# Reworking an antibody Fv against an ArsR family regulator

The target is a bacterial transcriptional regulator of the ArsR family, and the chain shown may be only one domain of it. The site is mostly helical, bringing two stretches of the chain together with a short piece of strand and some adjoining loops. The binder is an antibody Fv.

Target sequence: MDAAEAIAEKADIAADFMSGLANVHRLRILCELAQGERSVTAIIEATGIAQTSVSQHLAKLKKEGIVDFRREHRTLHYFIADPAVVDIMAILYTKFCKA

Starting Fv: VH: DVQLQESGPSLVKPSQTLSLTCSVTGDVSKVVKLSWIRKFPGNRLEYMGFVLGMGQKYYNPSLKSRISITRDTSKNQYYLDLNSVTTEDTATYYCANLLYGYWGQGTLVTVSA VL: DIVLTQSPATLSVTPGNSVSLSCRASQSVDSALHWYQQKSHESPRLLIKYASILQSGIPSRFSGSGSGTDFTLSINSVETEDFGMYFCQQSKTYPLTFGGGTKLEIK

All structures and binding outcomes here are predictions, with no experimental measurements behind them. Numbering runs sequentially along each chain and follows no antibody scheme. Binder residues carry a VH or VL label, and residues without one belong to the target.

In the starting model, the VH loops lie across Ala34, Gln35 and the helix from Pro83 to Thr94, while VL reaches Pro83, Val86 and the target's N terminus. Each design is made from the best so far, the incumbent, and compared with it.

## VH Leu99 to Tyr and VL Ser52 to Thr

VH Leu99, in CDR-H3, rests against Asp87 and Ile91, while VL Ser52, in CDR-L2, only grazes Met1. The binder is altered by mutating them to Tyr and Thr respectively, and its predicted grip is thereby loosened. The complex cannot be modelled with confidence, so there are no new contacts to interpret. Tyrosine may be too bulky here, but either mutation could be responsible. The starting Fv stays.

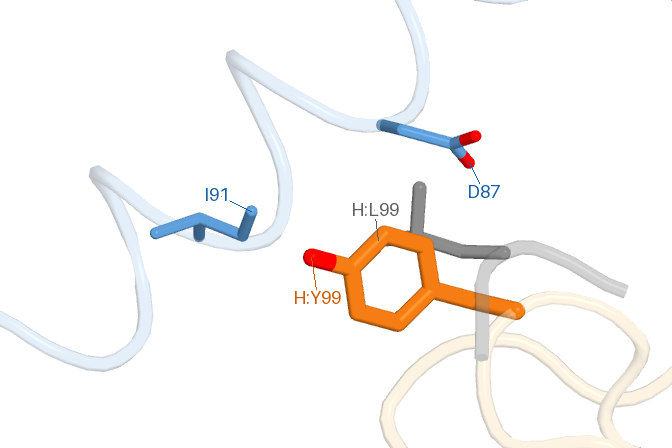
VH Leu99 to Tyr beside Asp87 and Ile91, with the old side chain in gray, the new one in orange and target residues in blue. Only one of the repeated predictions is pictured each time, with dashes for its possible hydrogen bonds; the discussion ignores those that don't recur across predictions.

## VL Ile53 to Glu

VL Ile53, in CDR-L2, lies against Ala3 and Ala6. With Glu in its place, the Fv is predicted to be a looser binder than the incumbent. No reliable pose emerges, though alanine methyl groups would plausibly be poor company for a carboxylate. The isoleucine is kept.

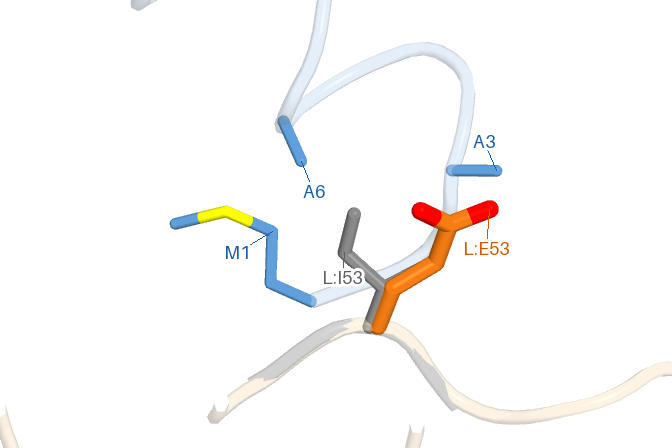
VL Ile53 to Glu near Met1, Ala3 and Ala6, with the variant laid onto the earlier design's pose.

## VH Gly55 to Pro and VL Lys92 to Tyr

VH Gly55, in CDR-H2, brushes Ala34 and Gln35, and VL Lys92, in CDR-L3, brushes Pro83. Changing the first to Pro and the second to Tyr is predicted to reduce affinity. The placement of the Fv is again uncertain. Proline may forbid a backbone conformation that glycine allows, but its effect cannot be separated from the tyrosine's. Neither is kept.

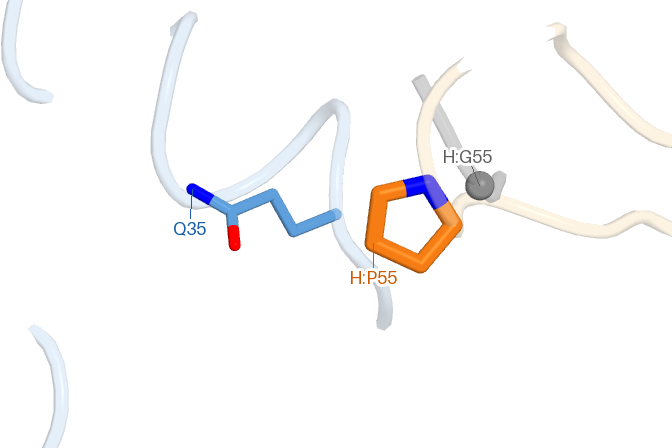
VH Gly55 to Pro, shown with Gln35.

## VH Gly53 to Leu

VH Gly53, in CDR-H2, makes no consistent contact with the target. Incorporating Leu is expected to boost affinity. The new side chain settles against Tyr93, as VH Val32 now does too, while VL Ile53 loses Ala3. The likely gain is nonpolar burial of an aromatic ring that glycine could not reach. This design becomes the incumbent.

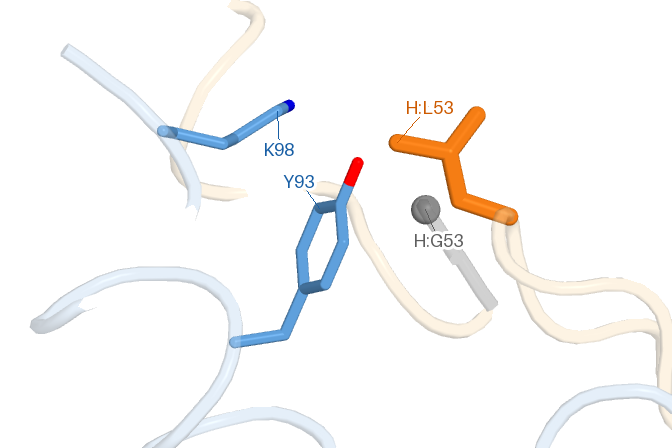
VH Gly53 to Leu, shown with Tyr93 and Lys98.

## VH Lys33 to Leu

VH Lys33, in CDR-H1, leans on Val86 and forms a salt bridge with Asp87. In this binder, mutating it to Leu boosts predicted binding. The salt bridge goes, but leucine keeps Val86; VH Met54 also picks up Met89, and VL Tyr94 gains contact with Val86. Lysine pays to shed water at an interface, and the ion pair probably repays too little on this largely nonpolar helix face. The leucine is carried forward.

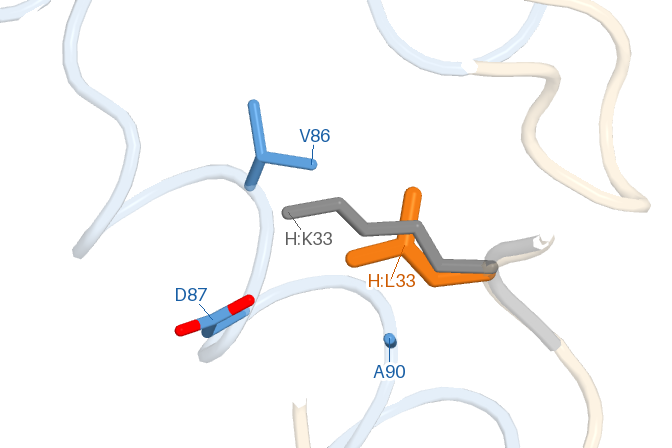
VH Lys33 to Leu beside Val86, Asp87 and Ala90.

## VH Leu52 to Tyr

VH Leu52, in CDR-H2, sits between Ala34 and Val86. Given Tyr here, the variant is expected to fall short of the incumbent. Tyrosine keeps both contacts, adds Ala90 and hydrogen bonds to the Val86 backbone. However, VH Ser29 loses a backbone-mediated hydrogen bond with Thr94, and VH Met54 leaves Met89. Accommodating the tyrosine may cost more than its new contacts return, and it is dropped.

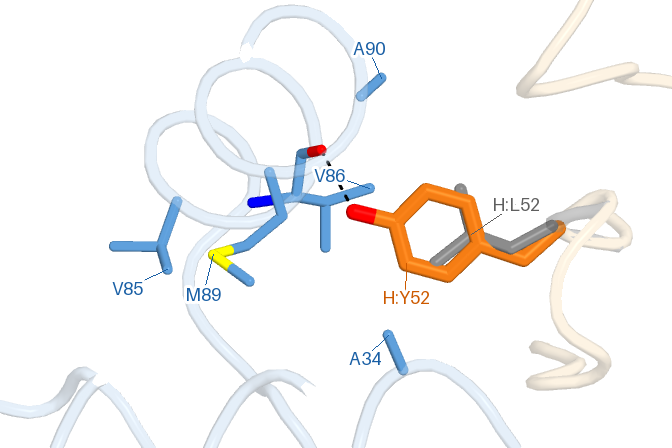
VH Leu52 to Tyr among Ala34, Val86, Met89 and Ala90.

## VH Leu52 to Phe and VH Gln56 to Met

VH Leu52 still touches Ala34 and Val86. VH Gln56, in the same loop, lies against Ala34, shares a main-chain hydrogen bond with it, and also bonds to the Ile80 backbone. With Phe at 52 and Met at 56, the modelled grip tightens.

VH Phe52 spans Ala34, Ala90 and Tyr93. VH Met56 keeps the Ala34 contact and main-chain bond, and trades the Ile80 hydrogen bond for packing against Ile80 and Val86. VH Leu33 gains Ala90, although the VH Ser29 bond to Thr94 and the VH Met54 contact with Met89 disappear. Fuller nonpolar coverage is the likely benefit, with the credit belonging to the pair. Both enter the incumbent.

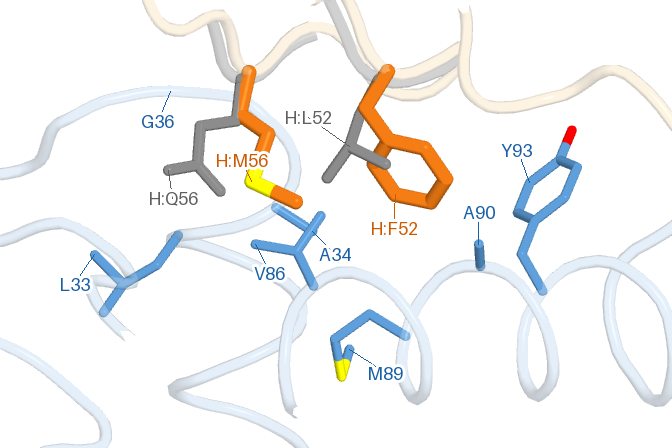
VH Gln56 to Met and VH Leu52 to Phe, with Ala34, Val86, Ala90 and Tyr93 among the surrounding residues.

## VH Met56 to Gln and VH Leu99 to Phe

VH Met56 covers Ala34, Ile80 and Val86, and VH Leu99 meets Asp87 and Ile91. Returning the first to Gln and changing the second to Phe gives a much looser predicted binder. Glutamine recovers its Ile80 hydrogen bond but gives up the packing on Ile80 and Val86, while phenylalanine keeps leucine's partners. VH Leu33 loses Ala90, and VH Phe52 loses Tyr93. Thinner nonpolar packing could explain this, though the blame cannot be divided. The incumbent stands.

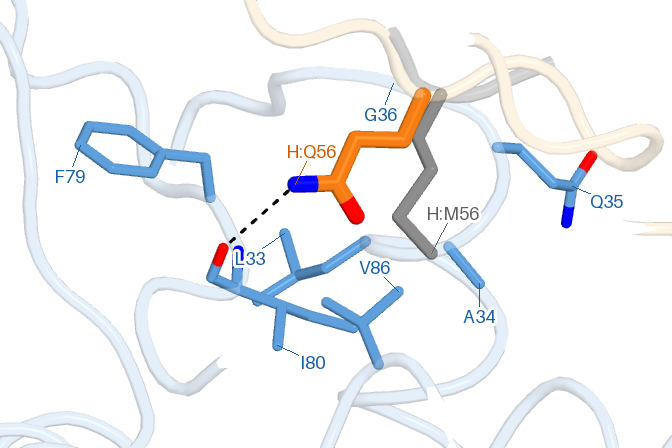
VH Met56 to Gln near Ala34, Ile80 and Val86.

## VH Phe52 to Ile and VH Leu99 to Asp

VH Phe52 contacts Ala34, Ala90 and Tyr93, and VH Leu99 contacts Asp87 and Ile91. Replacing them with Ile and Asp respectively is predicted to reduce affinity sharply. There is no trustworthy model to inspect. Isoleucine may underfill the ring's space, and aspartate would bring a like charge toward Asp87. Both mutations are discarded.

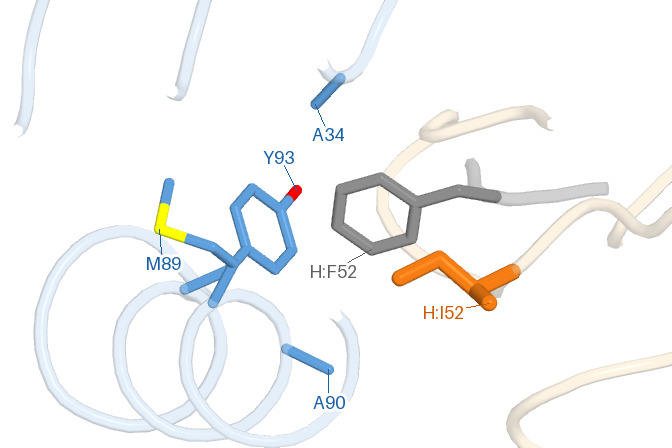
VH Phe52 to Ile, shown with Ala34, Met89, Ala90 and Tyr93.

## VH Val32 to Ala and VH Met56 to Val

VH Val32, in CDR-H1, touches Ala90 and Tyr93, while VH Met56 reaches Ala34, Ile80 and Val86. Incorporating Ala at 32 and Val at 56 is expected to lower affinity greatly. Alanine retains only Tyr93, and valine only Ala34, main-chain bond included. VH Met54 slips off Ala34 and Gln35, although VH Ser29 regains its bond to Thr94. Both replacements are nonpolar, so the problem is probably their shorter reach. Neither is kept.

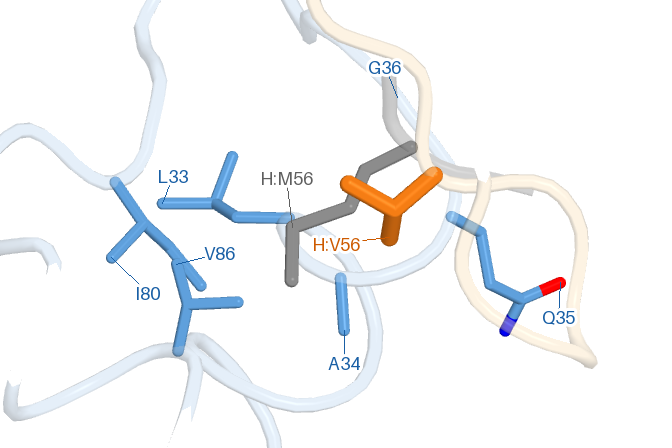
VH Met56 to Val, shown with Ala34, Ile80 and Val86.

## VH Phe52 to Tyr

VH Phe52 lies across Ala34, Ala90 and Tyr93. Mutating it to Tyr, which adds only a hydroxyl, reduces predicted binding. The ring now touches Ala34 and Val86 and hydrogen bonds to the Val86 backbone, leaving Ala90 and Tyr93. VH Leu33 also loses Ala90, and VH Met54 loses Gln35. Tyrosine has now made the same bond and lost to both Leu and Phe, suggesting that satisfying its hydroxyl compromises the packing. Phenylalanine stays.

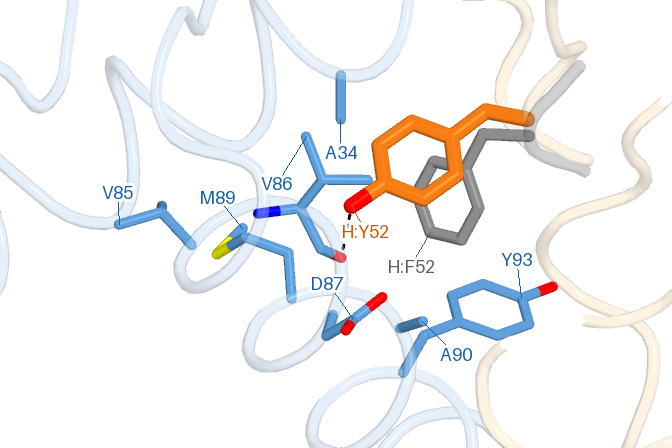
VH Phe52 to Tyr among Ala34, Val86, Ala90 and Tyr93.

## VL Tyr94 to Ile

VL Tyr94, in CDR-L3, covers Ala81, Pro83 and Val86 around the start of the helix. Given Ile, the variant is expected to fall far short of the incumbent. Isoleucine holds only Pro83; elsewhere VH Phe52 loses Tyr93 and VH Met54 gains Cys31. A compact, branched side chain apparently cannot span what the flat ring does, so the tyrosine is retained.

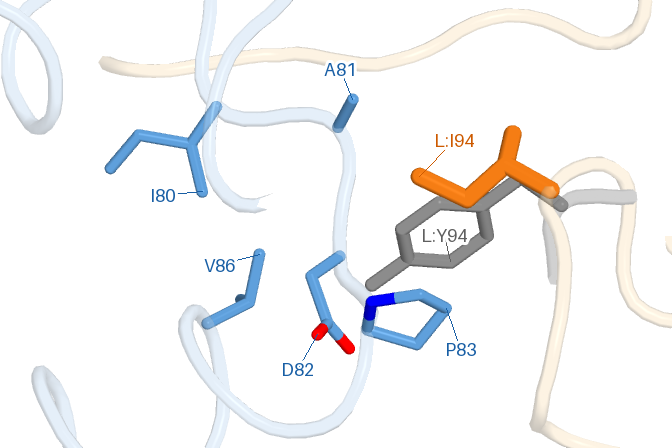
VL Tyr94 to Ile beside Ala81, Pro83 and Val86.

## VH Gly55 to Leu and VH Leu99 to Ile

VH Gly55 skims Ala34 and Gln35, and VH Leu99 rests on Asp87 and Ile91. With Leu at 55 and Ile at 99, the predicted grip loosens greatly. Each new residue has much the same contacts as the old, but VH Phe52 loses Ala34, and VH Met54 loses Ala34 and Gln35. Those losses fall in CDR-H2, hinting that replacing the glycine distorts the loop, though the isoleucine may contribute. The incumbent is unchanged.

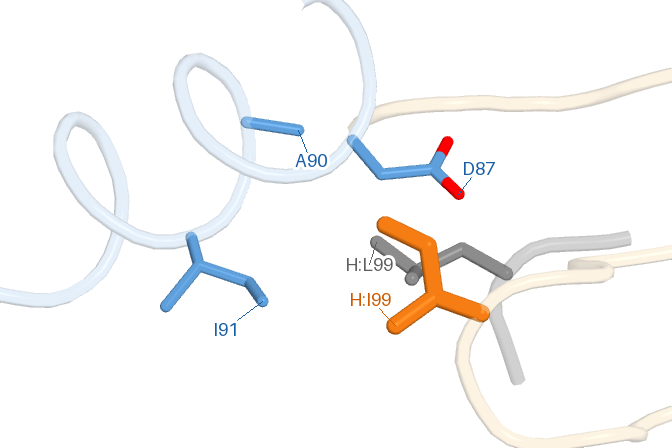
VH Leu99 to Ile near Asp87, Ala90 and Ile91.

## VL Thr93 to Ala

VL Thr93, in CDR-L3, makes only glancing contact with Pro83. With Ala there, the Fv is predicted to bind about as tightly as the incumbent. Alanine is just as peripheral, so the threonine side chain probably contributes little. The mutation is not adopted.

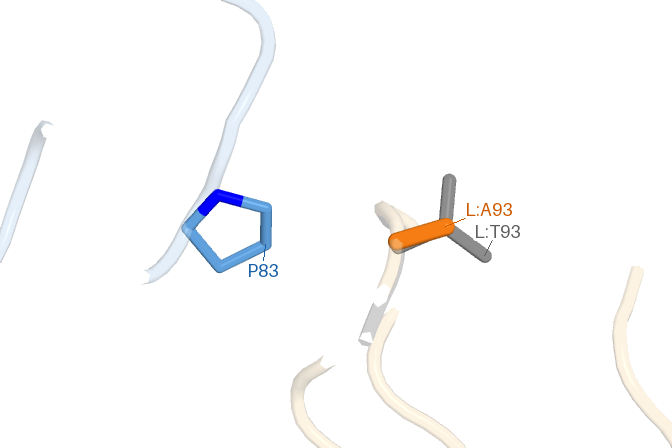
VL Thr93 to Ala, shown with Pro83.

## VH Tyr100 to Leu and VL Tyr94 to Ser

VH Tyr100, in CDR-H3, just reaches Ile91, whereas VL Tyr94 lies against Ala81, Pro83 and Val86. Changing them to Leu and Ser respectively is predicted to reduce affinity severely. Leucine makes no lasting contact, and serine merely grazes Ala81 and Pro83. Losing the VL ring is a plausible cause, given the earlier isoleucine result, but the VH mutation may add to it. Both tyrosines stay.

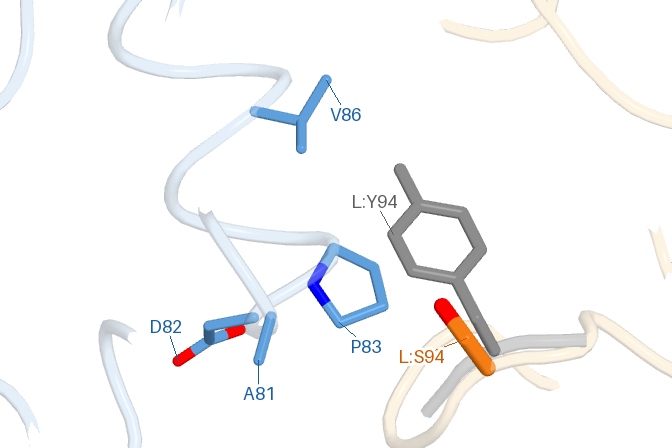
VL Tyr94 to Ser beside Ala81, Pro83 and Val86.

## VL Lys92 to Arg

VL Lys92 sits at the fringe of Asp82 and Pro83. Incorporating Arg is expected to leave affinity essentially unaltered. Arginine keeps the positive charge and the same light contacts, with no salt bridge to Asp82, which probably explains the tie. Lysine is retained.

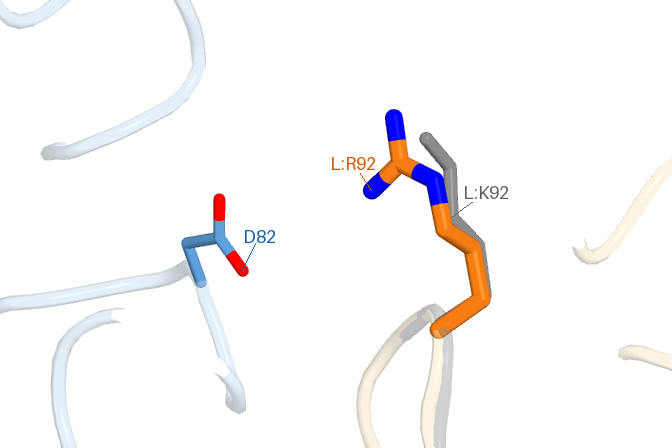
VL Lys92 to Arg near Asp82.

## VL Tyr94 to Leu

VL Tyr94 still spans Ala81, Pro83 and Val86. In this binder, mutating it to Leu reduces predicted binding. Like isoleucine, leucine touches only Pro83; the contacts do not explain why its penalty is smaller. All the replacements tried here suggest that the ring's reach matters beyond hydrophobicity alone. Tyrosine remains.

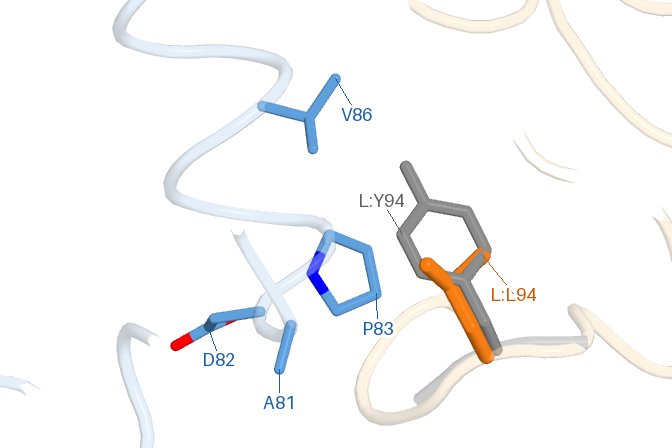
VL Tyr94 to Leu, shown with Ala81, Pro83 and Val86.

## VH Ser29 to Gly

VH Ser29, in CDR-H1, lightly touches Thr94 and Lys98. Given Gly, the variant is expected to roughly equal the incumbent. The same faint contacts persist, suggesting that the serine side chain does little at this rim. The incumbent is kept.

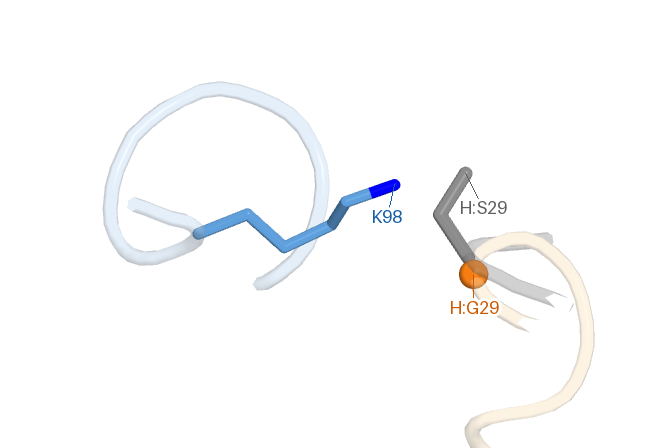
VH Ser29 to Gly near Lys98.

## The resulting Fv

The best design carries VH Lys33 to Leu, Leu52 to Phe, Gly53 to Leu and Gln56 to Met, with VL unchanged. It is predicted to bind far better than the starting Fv, though confidence in the modelled interface is only moderate.

Final Fv: VH: DVQLQESGPSLVKPSQTLSLTCSVTGDVSKVVLLSWIRKFPGNRLEYMGFVFLMGMKYYNPSLKSRISITRDTSKNQYYLDLNSVTTEDTATYYCANLLYGYWGQGTLVTVSA VL: DIVLTQSPATLSVTPGNSVSLSCRASQSVDSALHWYQQKSHESPRLLIKYASILQSGIPSRFSGSGSGTDFTLSINSVETEDFGMYFCQQSKTYPLTFGGGTKLEIK

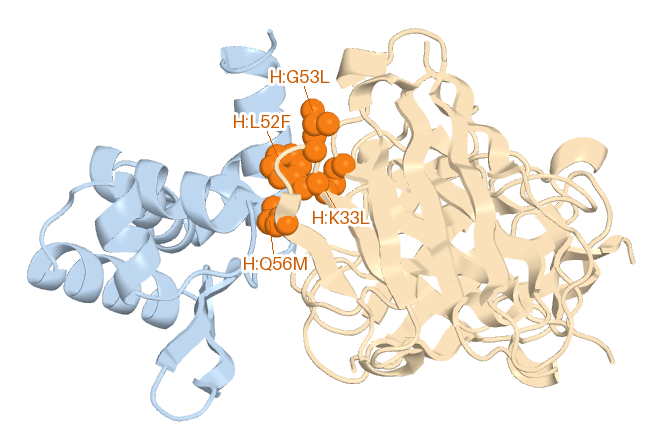
The whole final complex, with the target in pale blue, the binder in pale orange and side chains that differ from the start as orange spheres.

## What this target wants

The predictions favor close nonpolar coverage of Ala34, Ile80 and the helix face bearing Pro83, Val86, Ala90 and Tyr93. CDR-H2 supplies much of it, with a hydroxyl-free aromatic ring at VH 52, leucine at VH 53 against Tyr93, and a long, flexible methionine at VH 56, whose main chain bonds to Ala34. At VH 33, leucine is favored over lysine despite the lost salt bridge. VL 94 does best with tyrosine, reaching from Ala81 to Val86. VH Phe50, VH Met54 and VL Leu96 also contribute contacts but are never varied.

The predictions argue against tyrosine at VH 52, smaller side chains at VL 94 and, with less structural support, glutamate at VL 53. VH Val32, VH Gly55 and VH Leu99 are safest left alone, although each is only ever changed alongside another residue. The mutations tried singly at VH 29, VL 92 and VL 93 make little difference. On this surface, the models tend to reward a well-fitted nonpolar side chain over an extra polar bond.